Client: The target is a trafficking protein particle complex subunit from Paramecium.

Target sequence: MKKFQFLDKNIRQQRPELNFCTFNYIFAEYFHSISRYICYLKRKHGNDYDEMNSKMEQLGVSVGIRLYEVVSLRERNKRETKLVEQLRFIQGIFWKHLFGRQAESIERLKDRPNDYLIRDENPLLLKYISEEGHISPAQFMCGILKGVLNASGFTCQVSYQFKTDERGVSYYPHTVFILSFEDARDL

Starting minibinder: GIRGIARDFRRAAKRFTRRLRRAAKKGSGKNRELLQALADSAIRKLREAQEIFDEAAENVDEDDDDEEEEYADRLLAVAGDMVISYLRLLSQN

Co-folded model of the target and the binder:
Amino acid sequence: MKKFQFLDKNIRQQRPELNFCTFNYIFAEYFHSISRYICYLKRKHGNDYDEMNSKMEQLGVSVGIRLYEVVSLRERNKRETKLVEQLRFIQGIFWKHLFGRQAESIERLKDRPNDYLIRDENPLLLKYISEEGHISPAQFMCGILKGVLNASGFTCQVSYQFKTDERGVSYYPHTVFILSFEDARDL
Amino acid sequence: GIRGIARDFRRAAKRFTRRLRRAAKKGSGKNRELLQALADSAIRKLREAQEIFDEAAENVDEDDDDEEEEYADRLLAVAGDMVISYLRLLSQN
């Protein structure tokens, strides 16, 4: 009985590729259209792309807070009081709810004790989106992460970099999210 | 220009609406309801986005920075809603 129930759950988790790919493709085309409009505004008014990236991050923060509430309710959440446990929740359960799988890793930099890295070799929101452009869904993902961490009591800044080799050639869309916590209080 | 952006998006939205409806019809049993809900949600968001682009295009000669930034804010909000709706439907099933 439990084997068959487990297999049924796994089969349902392997949803049709067309459904998943279709959503990602639609989002990529929509984000591209938004990017074109923002570039048009920049040319017309001289607006700074940093302002639009900031708006993207702020939207991600509000989305992240809401998604944290939804995921916590589904998991009958126990509050994490330690940063490392919350980061493991984000890398594992939270990521799987959002993107269907865990992020590849969570790491700490040797020479930056207040920084943590979450790696995702192929972020869902970047699938079918080219690297070129002045704004990226990766900035929106930074906002989501910031929103989750702030909602659970951990103030941080979040940035991203696309992984490169030693010659500077991009492994896009392999993304490294950099979580920077101010002053090691409570870390 | 903005009229070209709106026209290109309208063409893309039409293409995606057809693709979404086709994909939802291929579902069977329990997956059919999920695929239909996902398609309906995405189609609604595409229509919302198209209305915003059309409005921006109709007002293109207005030299009002606040109004044009508000269109950008509304488009970003639709992007956020699209992600939330998609993930919420997936987490319910």
């Amino acid at each position: 009985m439990k084997k068959f129930q487990f297999l049924d759950k796994n089969i349902r988790q392997q949803r049709p590729e067309l459904n998943f790919c279709t959503f990602n493709y639609i989002f990529a085309e929509y984000f591209h259209s938004i990017s074109r409009y923002i570039c048009y505004l920049k040319r017309k008014h001289g607006n700074d792309y940093d302002e639009m990236n900031s708006k993207m991050e702020q939207l991600g923060v509000s989305v992240g807070i809401r998604l944290y509430e939804v995921v916590s309710l589904r998991e009958r959440n126990k509050r994490e009081t330690k940063l490392v446990e919350q980061l493991r929740f984000i890398q594992g359960i939270f990521w799987k709810h959002l993107f269907g799988r865990q992020a590849e890793s969570i790491e700490r930099l040797k020479d930056r004790p207040n920084d943590y890295l979450i790696r995702d070799e192929n972020p869902l929101l970047l699938k079918y989106i080219s690297e070129e452009g002045h704004i990226s869904p990766a900035q929106f993902m930074c906002g989501i992460l910031k929103g989750v961490l702030n909602a659970s009591g951990f103030t941080c800044q979040v940035s991203y970099q696309f992984k490169t080799d030693e010659r500077g050639v991009s492994y896009y869309p392999h993304t490294v999210f950099i979580l920077s916590f101010e002053d090691a209080r409570d870390l | 220009g903005i009229r070209g952006i709106a026209r290109d998006f309208r063409r893309a939205a039409k293409r995606f609406t057809r693709r979404l409806r086709r994909a939802a019809k291929k579902g069977s049993g329990k997956n059919r309801e999920l695929l239909q809900a996902l398609a309906d949600s995405a189609i609604r968001k595409l229509r919302e986005a198209q209305e915003i682009f059309d409005e921006a295009a109709e007002n293109v000669d207005e030299d009002d920075d606040d109004e044009e930034e508000e269109y950008a804010d509304r488009l970003l909000a639709v992007a956020g809603d699209m992600v939330i709706s998609y993930l919420r439907l997936l987490s319910q099933n």

Consultant: The structures and changes in binding described here are all predictions, not measurements.

Client: The first step gives the binder tyrosine in place of Ala49, tryptophan in place of Leu75 and tyrosine in place of Leu87. On the target, Ala49 touches Tyr30, Leu75 touches Tyr30, Ile34 and Tyr37, and Leu87 touches Leu67 and Leu98.

Consultant: This is predicted to impair binding severely. No reliable pose emerges; the larger rings may crowd the interface, but none can be singled out.

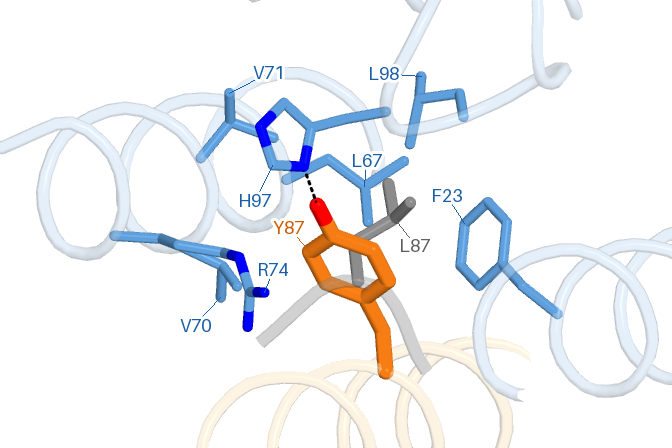
Tyrosine (orange) in place of binder Leu87 (gray), with target residues including Leu67, Val70 and Leu98 in blue. The close-ups each come from a single predicted structure, whose polar contacts are dashed; the discussion ignores those that don't recur across predictions.

Client: What about leucine in place of Phe16, which lies against target Tyr25, Ile26 and Glu29, and glutamate in place of Lys30, which has no stable contact?

Consultant: Predicted binding is essentially unchanged, so the parent sequence stays. Leucine keeps the same partners, suggesting the ring is dispensable.

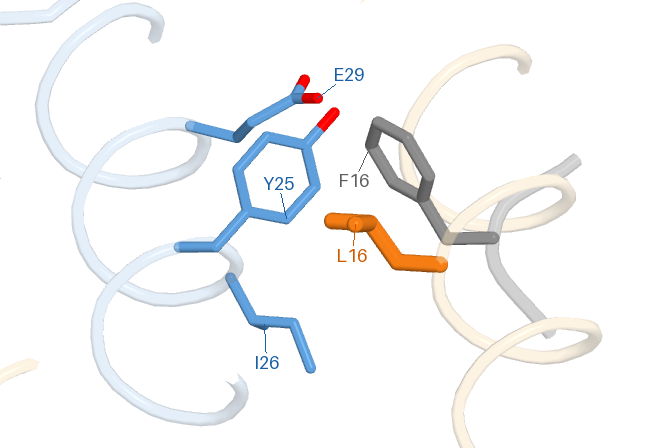
Leucine in place of binder Phe16, beside target Tyr25, Ile26 and Glu29.

Client: Next come serine in place of Asn31, lysine in place of Glu68 and phenylalanine in place of Leu76. Asn31 lacks a steady partner, Glu68 bonds with target Lys44 and His45, and Leu76 touches target Met56.

Consultant: The variant ranks worse. Phe76 reaches additional target residues, Ile34, Ile38 and Leu59, but Lys68 loses the salt bridge to Lys44 and hydrogen bond to His45. Reversing that charge plausibly outweighs the added packing.

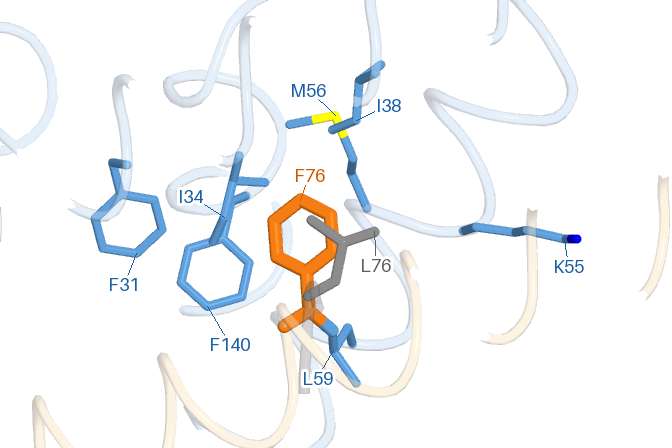
Phenylalanine in place of binder Leu76, among target Ile34, Ile38, Met56 and Leu59.

Client: And serine in place of Ala23, which meets target Leu18, with isoleucine in place of Val78, which meets target Tyr30?

Consultant: It ranks about level and is not kept. Ser23 only grazes Leu18, while Ile78 stays on Tyr30; both sites seem to tolerate modest changes.

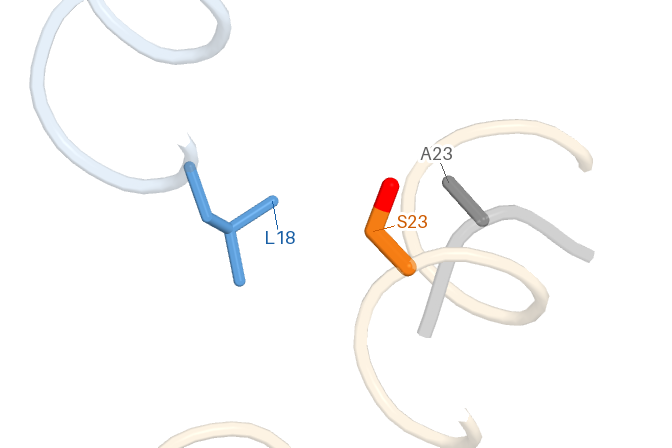
Serine in place of binder Ala23, near target Leu18.

Client: Consider tryptophan in place of Phe16, valine in place of Leu46 and phenylalanine in place of Leu75. Phe16 covers target Tyr25, Ile26 and Glu29, Leu46 brushes Ile26, and Leu75 spans Tyr30, Ile34 and Tyr37.

Consultant: That is predicted to diminish binding. Trp16 hydrogen-bonds to Glu29 but trades Tyr25 for Tyr30, Val46 loses touch, and Phe75 stops packing against Tyr30. Binder Ala56 and Ala72 also leave target Tyr37, perhaps because the bulkier rings disturb the fit.

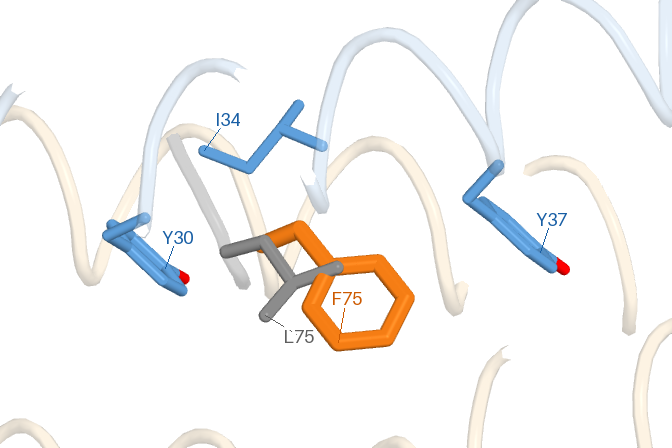
Phenylalanine in place of binder Leu75, with target Tyr30, Ile34 and Tyr37.

Client: How about tryptophan in place of Ile2, which rests on target Tyr37 and Tyr40, and glutamate in place of Asp73, which salt-bridges target Lys55?

Consultant: The design is predicted to bind far worse, and its placement becomes uncertain. Glutamate preserves the charge, making tryptophan's bulk the likelier culprit, though that is unproven.

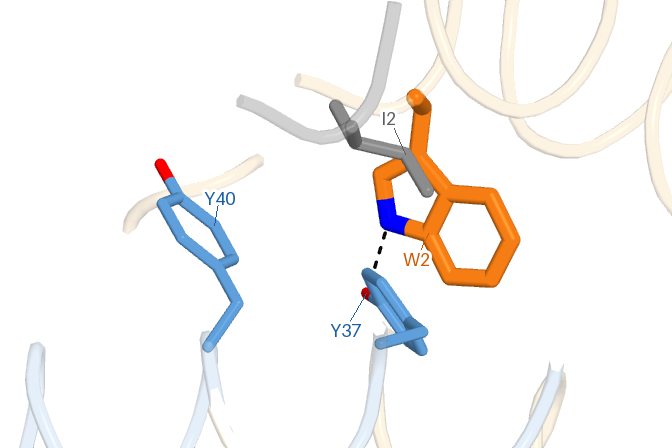
Tryptophan in place of binder Ile2, beside target Tyr37 and Tyr40.

Client: What of leucine in place of Ala77 and alanine in place of Arg88? The originals just skim target Leu59 and Val70, respectively.

Consultant: The ranking hardly moves, and the parent sequence stands. Leu77 still only skims Leu59 and Ala88 has no lasting contact, so both appear peripheral.

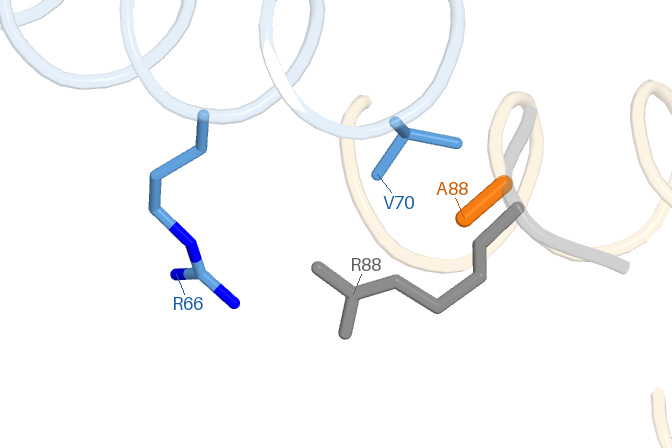
Alanine in place of binder Arg88, near target Arg66 and Val70.

Client: Now isoleucine in place of Val60, which has a backbone hydrogen bond with target Lys44, and tyrosine in place of Leu75, seated among target Tyr30, Ile34 and Tyr37.

Consultant: This ranks far worse. The binder shifts, Ile60 loses the bond, and Tyr75 merely brushes target Ser33. A long, polar-tipped ring probably fits leucine's seat poorly.

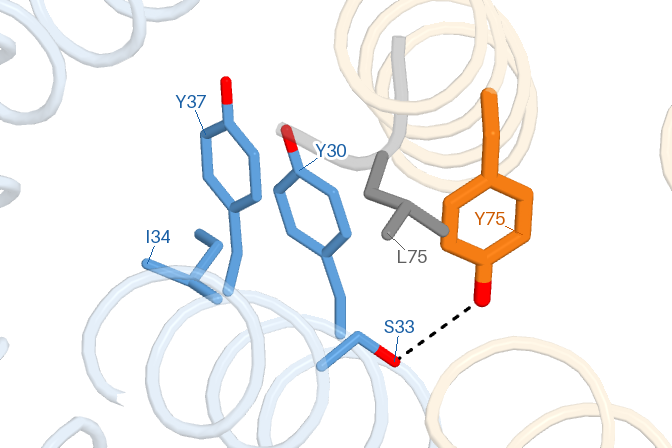
Tyrosine in place of binder Leu75, with target Tyr30, Ser33, Ile34 and Tyr37.

Client: Another step puts lysine in place of Ala56, alanine in place of Val60 and lysine in place of Glu68. Ala56 touches target Tyr37, and the others both engage target Lys44.

Consultant: Predicted binding diminishes sharply, leaving no trustworthy pose. Extra positive charge near Lys44 is a plausible cause, consistent with the earlier Lys68 variant.

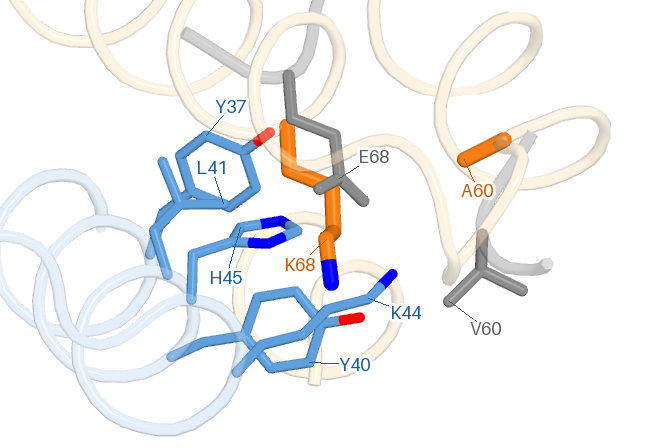
Lysine in place of binder Glu68 and alanine in place of Val60, overlaid on the parent sequence's pose beside target Tyr37, Lys44 and His45.

Client: What happens with isoleucine in place of Ala23, valine in place of Leu75 and aspartate in place of Arg88? On the target, Ala23 meets Leu18, Leu75 meets Tyr30, Ile34 and Tyr37, and Arg88 grazes Val70.

Consultant: They are predicted to impair binding greatly. Without a dependable pose, contacts cannot explain it, but every variant replacing Leu75 has fared worse, hinting that its shape matters.

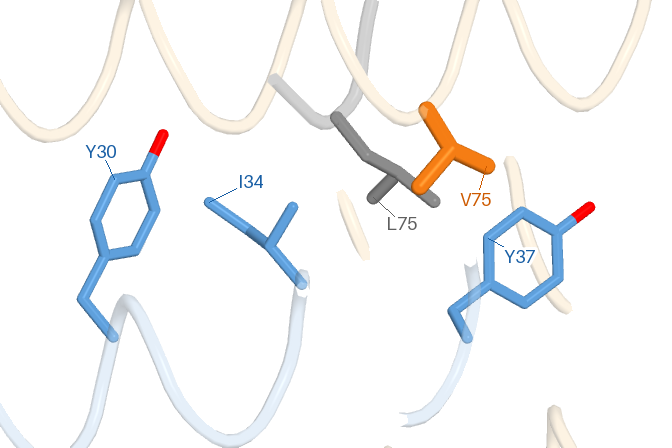
Valine in place of binder Leu75, with target Tyr30, Ile34 and Tyr37.

Client: And leucine in place of Phe9, phenylalanine in place of Ala79 and tryptophan in place of Asn93? The first two touch target Tyr30; Asn93 has no regular partner.

Consultant: The combination ranks much worse. Phe79 reaches target Phe27, Tyr30, Ile34 and Phe140, and Trp93 finds target Asn19. However, Leu9 leaves Tyr30, and binder Leu75 loses its packing on Tyr30 and Ile34. The new contacts may come at the expense of more useful ones.

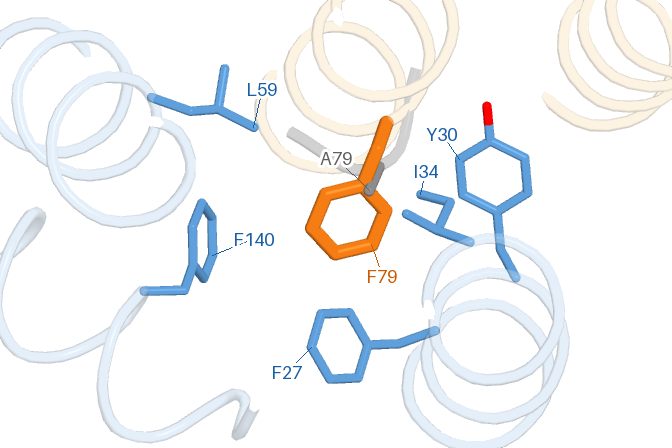
Phenylalanine in place of binder Ala79, among target Phe27, Tyr30, Ile34 and Phe140.

Client: What about glutamate in place of Tyr86, which lies on target Phe23, and phenylalanine in place of Leu87, which touches target Leu67 and Leu98?

Consultant: The pair is predicted to boost binding, and both enter the parent sequence. Glu86 stays on Phe23, while Phe87 keeps leucine's partners and adds target Val70, Val71, Phe94 and His97. Filling this largely hydrophobic pocket probably helps, though the replacements are not tested separately.

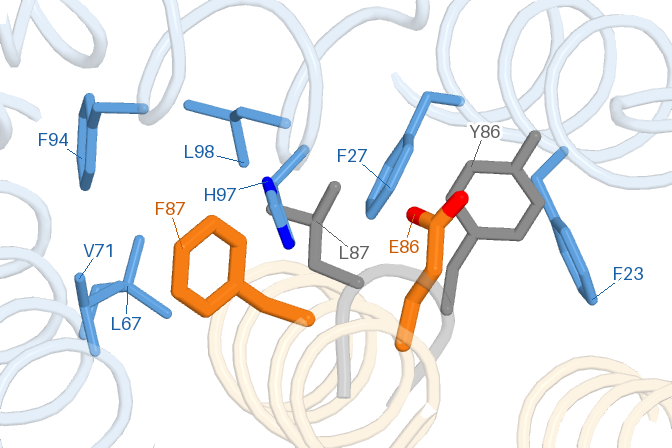
Phenylalanine in place of binder Leu87 and glutamate in place of Tyr86, with target Phe23, Leu67, Phe94 and Leu98.

Client: Next are phenylalanine in place of Leu20, glycine in place of Leu35 and alanine in place of Phe53. On the target, Leu20 touches Thr22 and Ile26, Leu35 touches Asn19, and Phe53 touches Tyr30 and Ser33.

Consultant: This is predicted to bind worse than the new parent sequence. Phe20 and Ala53 hold no steady contacts, and Gly35 scarcely reaches Asn19. Lost packing likely contributes, and glycine may loosen its helix.

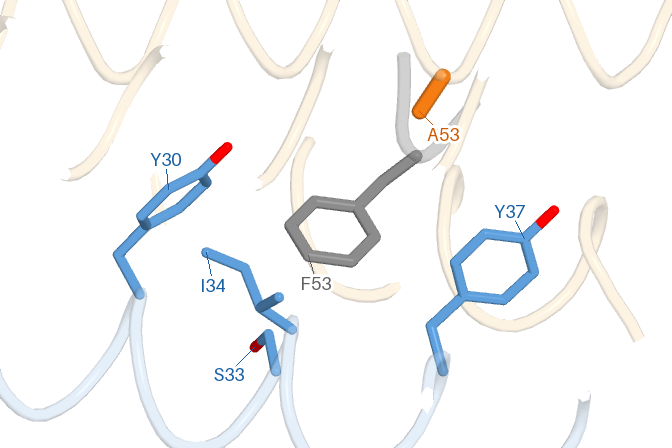
Alanine in place of binder Phe53, near target Tyr30, Ser33 and Tyr37.

Client: How do isoleucine in place of Ala79 and histidine in place of Glu86 fare? Ala79 now contacts target Tyr30 and Phe31, and Glu86 contacts target Phe23.

Consultant: They leave predicted binding much the same, and neither is kept. Ile79 meets target Phe27, Tyr30 and Ile34; His86 retains Phe23 and hydrogen-bonds to the backbone of target Asn19. Losses elsewhere, including binder Val83 against Phe27, may offset these gains.

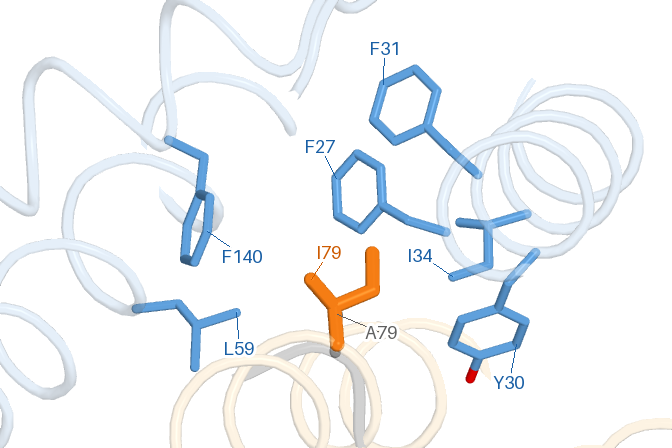
Isoleucine in place of binder Ala79, among target Phe27, Tyr30, Phe31 and Ile34.

Client: Consider arginine in place of Phe16, which covers target Tyr25, Ile26 and Glu29, and valine in place of Leu76, which contacts target Ile34 and Met56.

Consultant: That ranks far worse. Arg16 salt-bridges Glu29 but abandons Tyr25 and Ile26, while Val76 exchanges Ile34 for target Leu59. The charge pair apparently cannot make up for the lost hydrophobic packing.

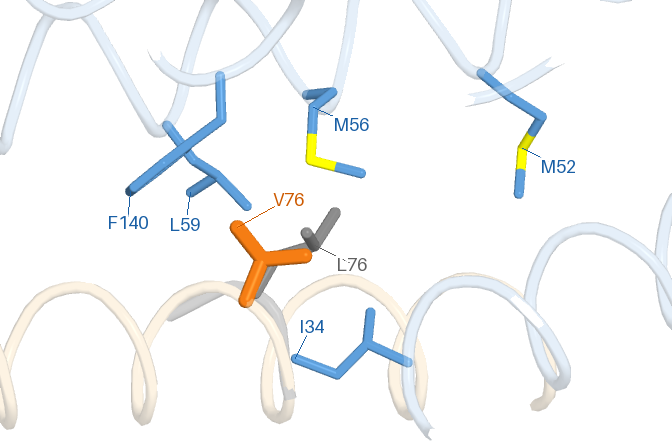
Valine in place of binder Leu76, near target Ile34, Met56 and Leu59.

Client: And valine in place of Ile2, isoleucine in place of Phe9 and tyrosine in place of Phe87? On the target, Ile2 meets Tyr37 and Tyr40, Phe9 meets Tyr30, and Phe87 fills the pocket around Leu67.

Consultant: Binding is predicted to be much worse, with no convincing pose. Both Tyr87 variants fare badly, possibly because burying a hydroxyl is costly, but each carries other replacements.

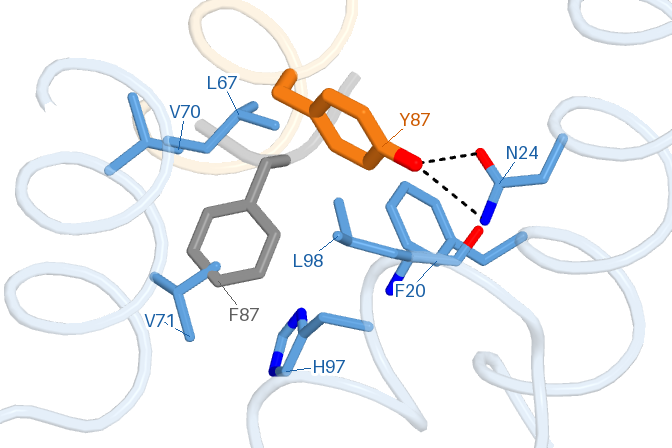
Tyrosine in place of binder Phe87, with target Leu67, Val70, Val71 and Leu98.

Client: What of asparagine in place of Phe16, leucine in place of Val83 and lysine in place of Leu90? On the target, Phe16 touches Tyr25, Ile26 and Glu29; Val83 touches Phe27, Val63, Leu67 and Phe140; and Leu90 touches Phe20.

Consultant: Together they are predicted to improve binding, and all join the parent sequence. Asn16 keeps Ile26 and hydrogen-bonds to Glu29. Leu83 sits against target Phe27, Leu98 and Phe140. Lys90 retains Phe20 and hydrogen-bonds to target Asn24 and the backbone of His97. Adding polar bonds while preserving much of the packing may explain the shared gain.

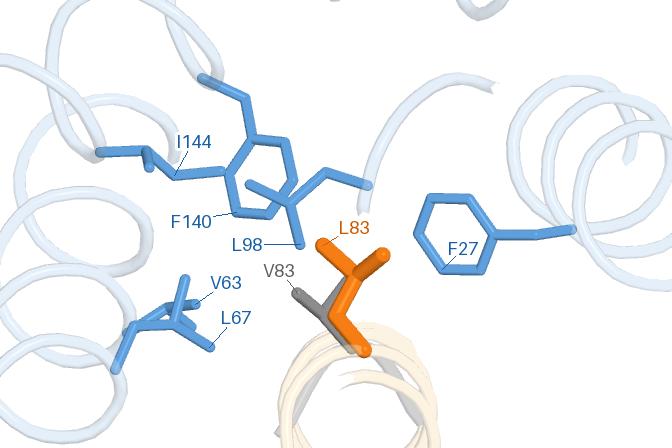
Leucine in place of binder Val83, among target Phe27, Leu98 and Phe140.

Client: Now tryptophan in place of Leu46, tryptophan in place of Ala79 and valine in place of Phe87. On the target, Leu46 touches Ile26, Ala79 touches Phe27, Tyr30 and Phe31, and Phe87 occupies the Leu67 pocket.

Consultant: The ranking is about even, so the parent sequence remains. Trp46 adds target Glu29 and Tyr30, and Trp79 extends to target Met56, Pro137 and Phe140, while Val87 keeps only Leu67 and Leu98. The tryptophans may compensate for the emptier pocket.

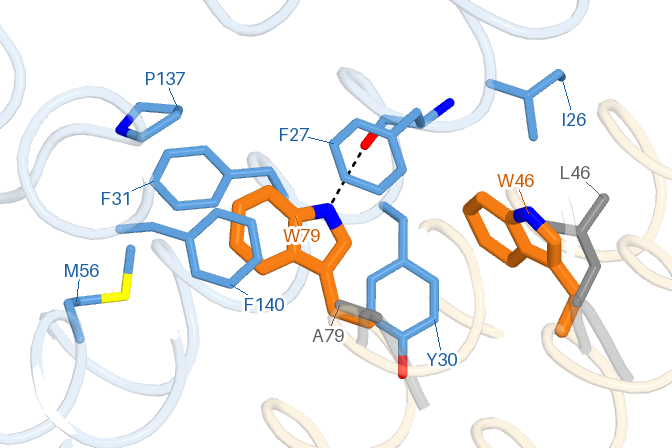
Tryptophan in place of both binder Ala79 and Leu46, with target Ile26, Phe27, Tyr30 and Phe140.

Client: Which design is best overall?

Consultant: The one carrying Asn16, Leu83, Glu86, Phe87 and Lys90. It ranks far better than the start, with a confidently predicted interface.

Final sequence: GIRGIARDFRRAAKRNTRRLRRAAKKGSGKNRELLQALADSAIRKLREAQEIFDEAAENVDEDDDDEEEEYADRLLAVAGDMLISEFRLKSQN

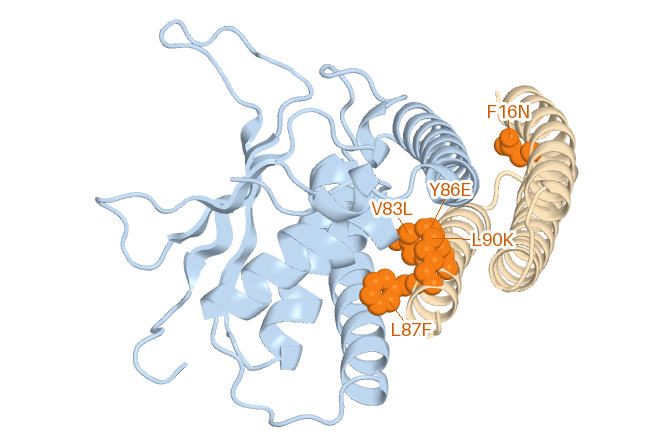
The final complex, with the target pale blue, the binder pale orange and side chains differing from the start as orange spheres.

Client: So what does this target want from a binder?

Consultant: The predictions favor a hydrophobic face on the binder's third helix: Leu75 against target Tyr30, Ile34 and Tyr37, leucines at 76 and 83, and Phe87 in the pocket around target Leu67 and Leu98. Binder Ile2, Phe9 and Phe53 support it from the other helices. Around that face, they favor binder Glu68 paired with target Lys44, and side chains that both pack and hydrogen-bond, like binder Asn16 and Lys90.

They disfavor designs that replace Leu75, put lysine at 68 or tyrosine at 87, or trim the supporting side chains. Bulk at binder position 79 is sometimes tolerated but brings no clear gain. Since every step combines replacements, these preferences for individual positions remain inferences.